User: The target is a Nif11 domain-containing protein from Synechococcales.

Target sequence: MSAITQPLLDALDHLCYQVDGDPEIEQEFYDAETPEEMVNLAVGTGILINADDFRALLRSGSTERWVVRGEPTDNPIAHLQQVFGL

Starting antibody Fv: VH: EVQLVQSGAEVKKPGASVKVSCKASGYTFTSMDIHWVRQAPGQGLEWIGGILTGNGNTKYRQKFQGRVTMTADTSTSTVYMELSSLRSEDTAVYYCARAVIVVTYGEPRTVPVVWGQGTLVTVSS VL: DVQVTQSPSSLSASVGDRVTITCRSSQSLTVELGLAALSWYLHKPGKAPQLLIYEASKRASGVPDRFSGSGSGTDFTLTISSLQPEDFATYYCMQDYSALRTFGQGTKVEIK

Co-folded model of the target and the binder:
């Protein structure tokens, strides 16, 4: 019943697409400095995940789509890794 | 900020219908399902059904099947729940709620997290 | 239908008490990786319900550490380690193993 068919991969893509598509979400995303702040933002975008599961998601290797050579402000995975201490 | 604002209280007679609206804001309306839950006086929470706002697909608890219709209007970011053939037992506060995806392996599952303020529907003869 | 039944239906307690509420399902709620499709909600009159615990044991963001969930299969427990004045409310378990969600009947926690 959901638009997401691969929960771990789809959840990270969902968040990153929201960041790309909404300037207010993008600002909140890059303003978030703690795991708790980022978890709260994720809930606002429609994803329920705690900090430990978020770290596991980032470690899964499903981040390749979003890790591109370029400017730091266009790399949401690098920001997430910094927030979660990875 | 995610918000759900519901229409005002309704008083109805048995046999009538009621249509409650739920206007959503602060997120992409078509990205998450909306659930409806009611609470009759002195009773607990009762799940009625849900709608996937992106395609209009619905699921209803069997006891409401045939009496409830949920629809979504993407142009106004509003969900409606219509309940027909009202009985006194349908007197309740009706809540809409935006669900969120529980991140897990396997099939995606959602749980209600952001709720509207509730709409009292009173059915009296 | 998947049914969930809470115990007790109500209880009286004082600030500082440890409170335990149980939820039993008519069938196993186990999903992938041993996780459970069981959530706990808090509901106060005049306010919207609030998610406390999801996946049986995971606290939602902003929920105080005194709330904890445990259990697996068919038997689940919500524990409030030291009851605070704001915790007097009705608590519900909810299963989402089925697309047709079911709430427990609720447990009202009242001031003694």

Expert: All structures here, and the effect of every edit, are inferred from computer predictions rather than measured.

User: Numbering along each chain, VH V103 in CDR-H3 rests against target A11 and I49, and its backbone hydrogen-bonds to that of target L48. Is my colleague right that VH V103D binds more poorly than the start?

Expert: Yes, predicted binding is far poorer, and the candidate has no reliable docked position. The likely cause is the cost of burying a charged carboxylate against nonpolar side chains.

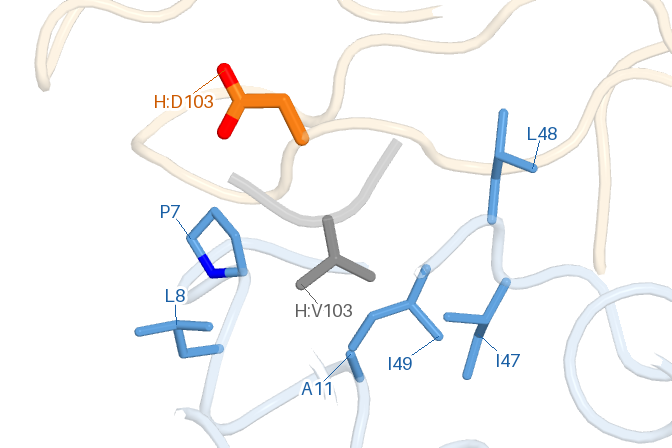
VH V103D laid onto the earlier pose, with the old side chain gray, the new one orange and target P7, L8, A11 and I47 to I49 blue. Only one of the repeated predictions is pictured each time, with dashes for its possible hydrogen bonds; a bond that most other predictions lack is treated as absent in the text.

User: Does replacing that same valine with serine, VH V103S, strengthen binding?

Expert: No, modelled binding gets much weaker, again without a dependable pose. Serine is small and uncharged, so charge cannot be the whole problem. This patch seems to need nonpolar contact.

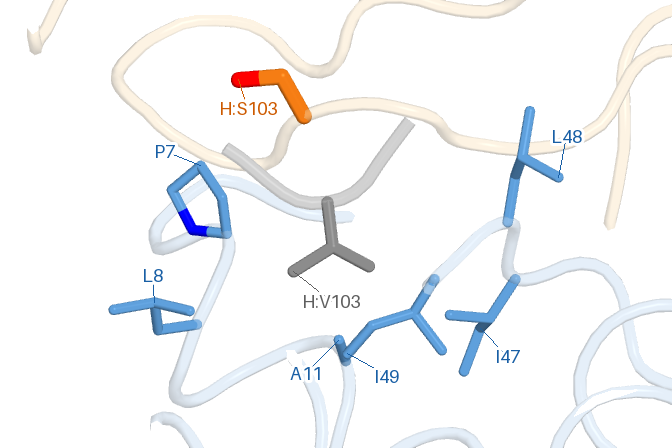
VH V103S laid onto the earlier pose, near target A11, L48 and I49.

User: Does tryptophan there, VH V103W, reduce the hold on the target?

Expert: Yes, the predicted hold is greatly reduced, and the binder's placement is uncertain. Being hydrophobic is apparently not enough, as the indole is probably too large for the space valine occupies. The start remains the running best.

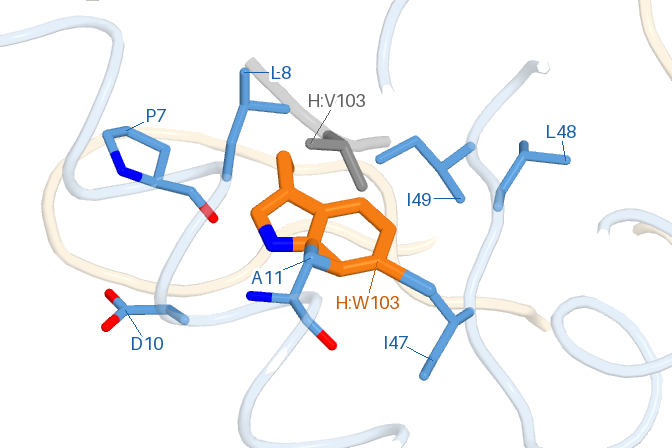
VH V103W among target P7, L8, D10, A11 and I47 to I49.

User: VL Y54, in the framework, lies against target L48 and hydrogen-bonds to the backbone of target N50. My colleague expects VL Y54S to bind more poorly than the running best. Is that so?

Expert: Yes, it is predicted to be far worse, and no clear binding mode emerges. Serine keeps a hydroxyl but presumably lacks the reach and the broad ring needed to cover target L48.

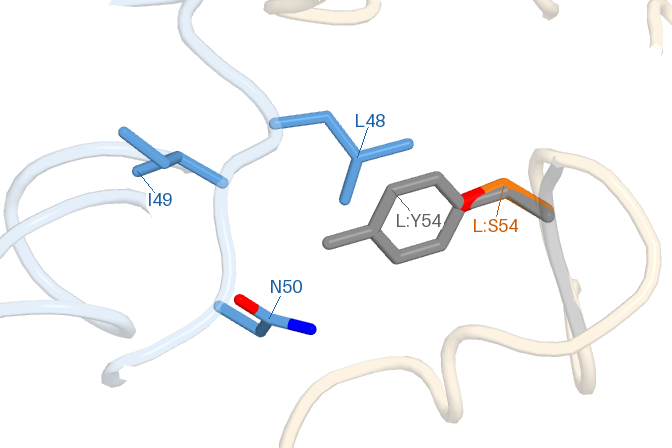
VL Y54S laid onto the earlier pose, beside target L48, I49 and N50.

User: VL S61 in CDR-L2 hydrogen-bonds to target N40. Does VL S61K strengthen binding?

Expert: No, computed binding gets weaker. The lysine loses that bond and finds no lasting partner on the target. A long, flexible, charged side chain may simply be unable to settle against this part of the helix.

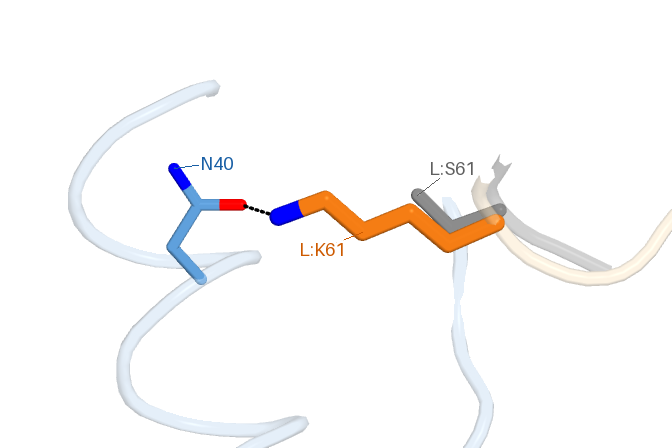
VL S61K near target N40, with the old binder laid onto the new pose.

User: Returning to the tyrosine that meets target L48 and N50, does VL Y54E loosen the hold?

Expert: Yes, the expected hold is much looser, with no trustworthy pose to inspect. Glutamate is longer than serine, but a charged group is probably a poor substitute for an aromatic face against leucine.

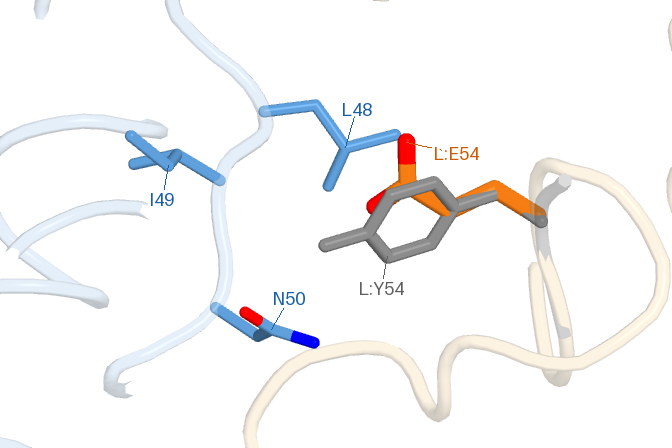
VL Y54E laid onto the earlier pose, beside target L48, I49 and N50.

User: VH V103 still sits against target A11 and I49. Does VH V103P bind more poorly than the running best, as my colleague thinks?

Expert: No, it is predicted to bind more strongly and becomes the running best. The pose shifts, and the proline touches target P7, A11 and L48. VH V100 gains contact with target I47 and VH Y105 with target Q6 and P7, while VH M32 leaves target G46.

Proline has no amide hydrogen to donate, and this position's backbone bond to target L48 disappears. Its compact nonpolar ring may more than compensate by fitting the patch and stiffening CDR-H3.

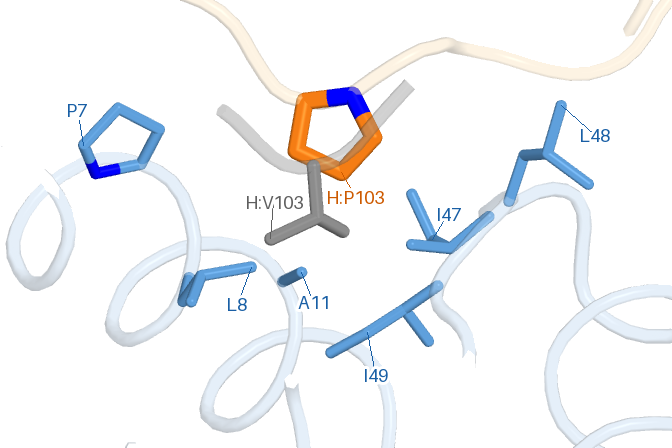
VH V103P among target P7, L8, A11 and I47 to I49.

User: In this new running best, VH Y105 in CDR-H3 touches target Q6 and P7 and hydrogen-bonds to the backbone of target A3. Does VH Y105E strengthen binding?

Expert: No, predicted binding stays about the same, so tyrosine is kept. Glutamate retains only the contact with target P7. Elsewhere, VH P103 gains target I47 and VL L51 loses target L48. The tyrosine's ring and hydrogen bond appear dispensable.

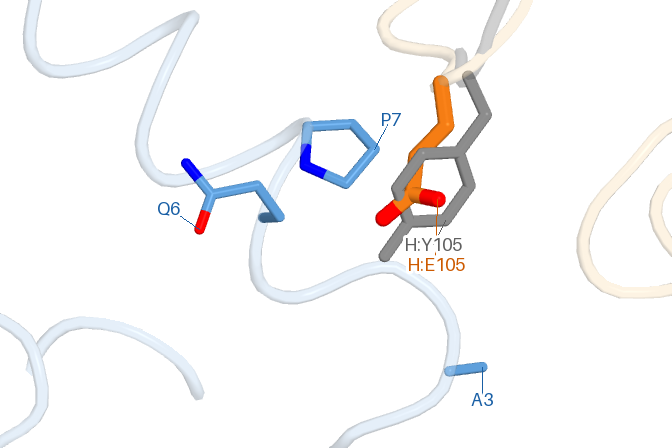
VH Y105E beside target A3, Q6 and P7.

User: Does exchanging that tyrosine for leucine, VH Y105L, reduce the hold?

Expert: No, the modelled hold is essentially unaffected, and the edit is not carried forward. Leucine lies against target Q6 and P7. VL L33 and VL L35 pick up target P7 and I4 respectively, while VL L51 loses target L48. With aromatic, acidic and aliphatic residues faring alike, this position looks tolerant.

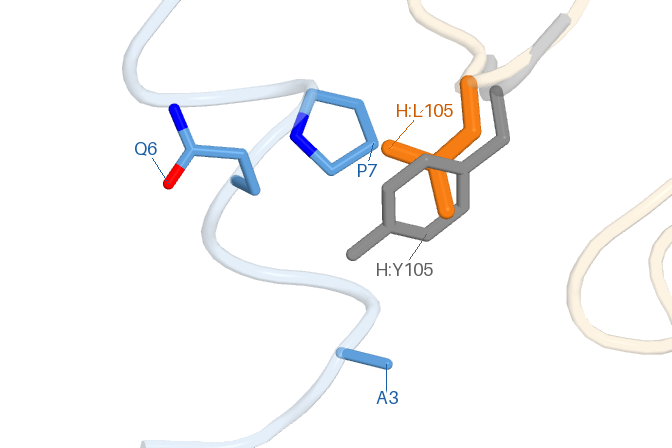
VH Y105L beside target A3, Q6 and P7.

User: VH V100 in CDR-H3 nestles against target V43, G46, I47 and L48. My colleague suspects that VH V100Q binds more poorly. Is that true?

Expert: Yes, by a large predicted margin. Glutamine hydrogen-bonds to the backbone of target V43 and still touches G46 and L48, but the pose shifts. CDR-H3 gains contacts with target H14, I49 and L57, while VH V2, VH I101 and VH P103 lose target G44, I47 and P7 respectively. A longer, polar side chain probably fits this snug nonpolar site badly, even with a new hydrogen bond.

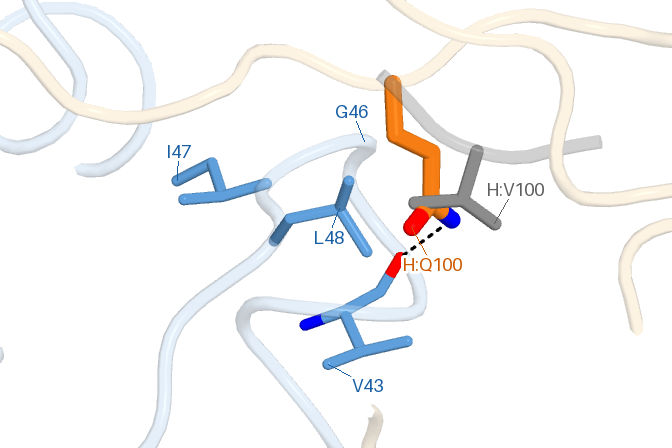
VH V100Q against target V43, G46, I47 and L48.

User: VH P103 contacts target P7, A11 and L48. Does VH P103I strengthen binding?

Expert: No, computed binding gets much weaker. Isoleucine reaches target P7, L8, A11 and I47, and VH M32 regains target G46, while VH Y105 loses target Q6. Since nonpolar contact remains plentiful, proline's advantage probably lies in its shape or its restraint of the backbone.

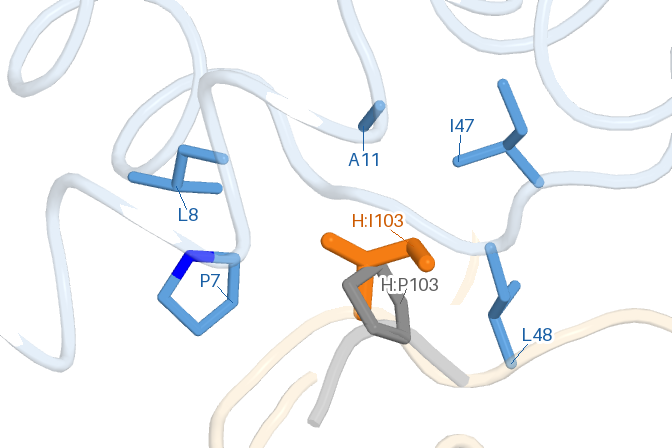
VH P103I among target P7, L8, A11, I47 and L48.

User: VH F29 in CDR-H1 has no consistent contact with the target. Does VH F29K reduce the hold?

Expert: No, the predicted hold becomes firmer, and this candidate, which also carries VH P103, is now the running best. The lysine only grazes target D22. VL L51 loses target L48, and VL S61 loses its hydrogen bond to target N40. These contacts do not explain the gain, though attraction to the acidic target or a change in CDR-H1 shape might contribute.

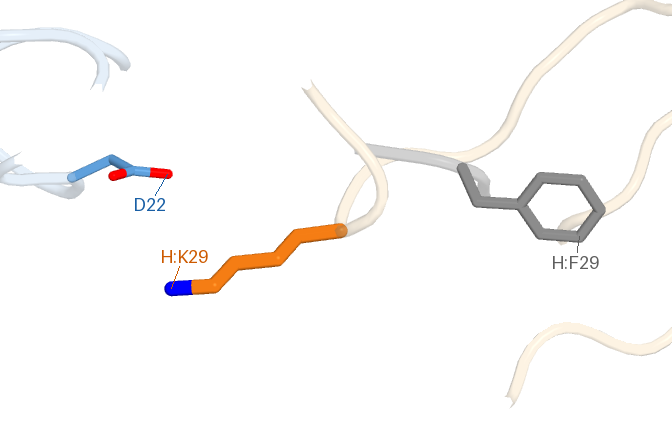
VH F29K near target D22, with the old binder laid onto the new pose.

User: VH V100 still meets target V43, G46, I47 and L48. Is my colleague right that VH V100L binds more poorly than the running best?

Expert: Yes, modelled binding is far poorer. Leucine touches the same residues, VH P103 gains target L8, and VH V111 and VL L51 gain target L48, while VH V113 loses target V43. The extra bulk may crowd the site, since leucine is nonpolar just as valine is. A longer list of contacts need not mean a better fit.

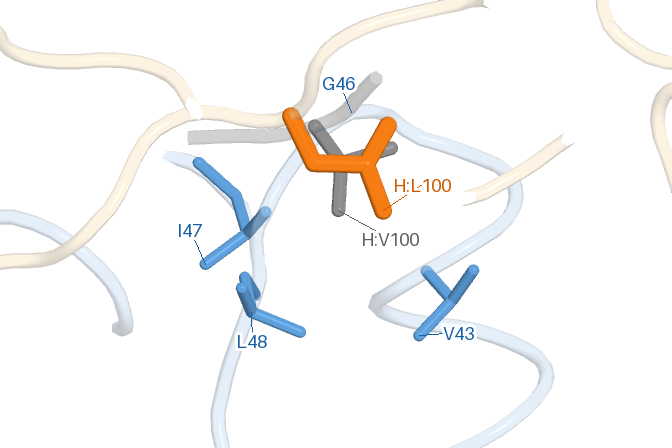
VH V100L against target V43, G46, I47 and L48.

User: VL Y54 now just leans on target L48, without its earlier hydrogen bond. Does VL Y54L strengthen binding?

Expert: No, binding is expected to be much weaker. Leucine also touches target L48, so the contacts alone do not account for it. Taken with serine and glutamate, the result suggests that tyrosine's flat ring matters, either for covering the target or for supporting neighbouring binder residues.

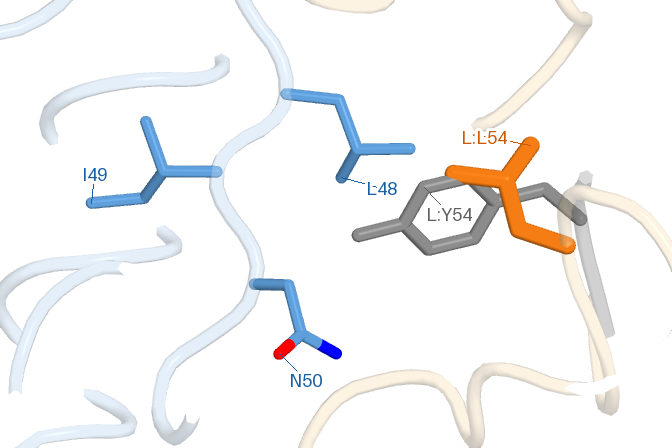
VL Y54L beside target L48, I49 and N50.

User: Back at the valine against target V43 and G46 to L48, does VH V100P weaken the hold?

Expert: No, the computed hold becomes firmer, and the edit joins VH F29K and VH V103P in the running best. Proline keeps the same target partners. VH Y105 trades target Q6 for T5, and VL L33 loses target A3. The ring plausibly fills the site without crowding it and steadies the backbone next to VH I101, which pairs with the target's backbone.

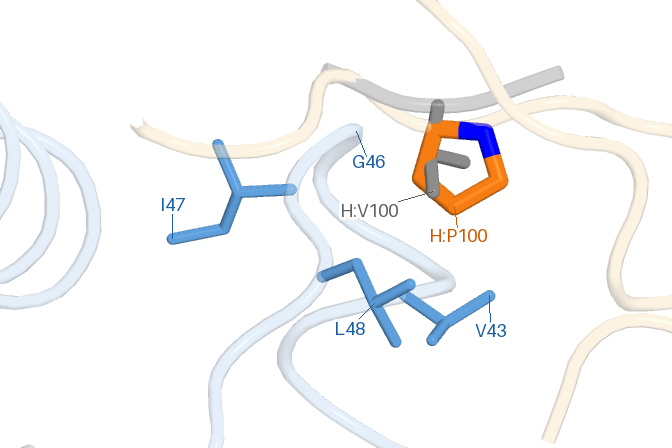
VH V100P against target V43, G46, I47 and L48.

User: My colleague thinks that replacing this proline with serine, VH P100S, gives poorer binding. Does it?

Expert: Yes, predicted binding falls sharply. Serine hydrogen-bonds to the backbone of target V43 and touches G46 and L48, but no longer I47. Among other rearrangements, VH R98 loses its hydrogen bond to the backbone of target G44, VL S61 leaves target V39, and VH Y27 gains target T45. Small size alone seems insufficient, and as with glutamine, a polar bond apparently cannot replace close nonpolar packing.

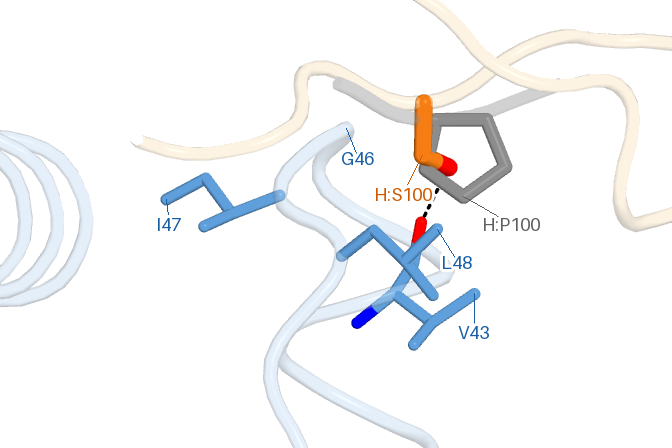
VH P100S against target V43, G46, I47 and L48.

User: In the running best, VL S61 rests on target V39. Does VL S61I strengthen binding?

Expert: No, modelled binding stays about the same, so serine remains. Isoleucine spreads across target P35, E36 and V39, but that added surface seems to contribute little.

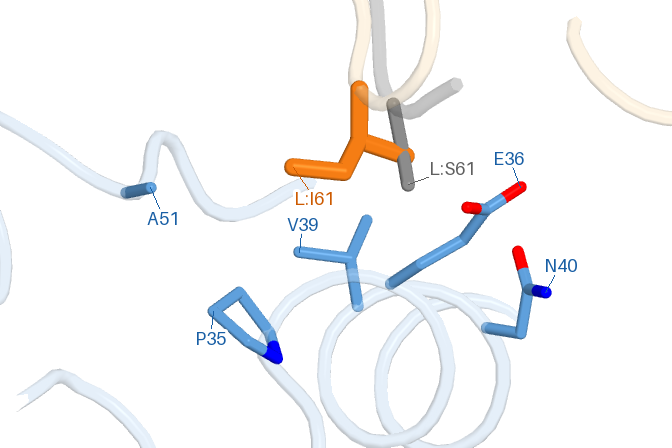
VL S61I near target P35, E36, V39, N40 and A51.

User: Which design is best overall, and what does this target want from a binder?

Expert: The best carries VH F29K, VH V100P and VH V103P, and is predicted to bind far better than the start.

Its sequence: VH: EVQLVQSGAEVKKPGASVKVSCKASGYTKTSMDIHWVRQAPGQGLEWIGGILTGNGNTKYRQKFQGRVTMTADTSTSTVYMELSSLRSEDTAVYYCARAPIVPTYGEPRTVPVVWGQGTLVTVSS VL: DVQVTQSPSSLSASVGDRVTITCRSSQSLTVELGLAALSWYLHKPGKAPQLLIYEASKRASGVPDRFSGSGSGTDFTLTISSLQPEDFATYYCMQDYSALRTFGQGTKVEIK

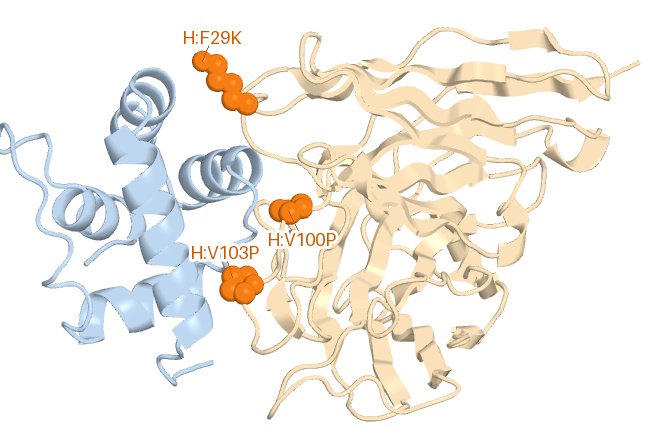
The whole final complex, with the target pale blue, the binder pale orange and the side chains changed from the start as orange spheres.

The predictions favor a CDR-H3 that runs along the target's G46 to L48 loop, with VH I101 making backbone hydrogen bonds to both of those residues. On either side they favor compact nonpolar residues, with proline the best tried: VH P100 against target V43 and the loop, and VH P103 against target P7 and A11. They also favor tyrosine at VL 54, over target L48.

Around this core, VH R98 hydrogen-bonds to the backbone of target G44, VH Y27 hydrogen-bonds to target E28, VH V113 covers target V43 and L48, and VL K58 forms a salt bridge with target D53, although no edit tests these. Lysine is favored over phenylalanine at VH 29 for unclear reasons. VH 105 accepts tyrosine, glutamate or leucine, and VL 61 accepts serine or isoleucine.

The predictions argue against polar, charged or bulkier side chains at VH 103, polar or bulkier ones at VH 100, loss of the aromatic ring at VL 54, and lysine at VL 61.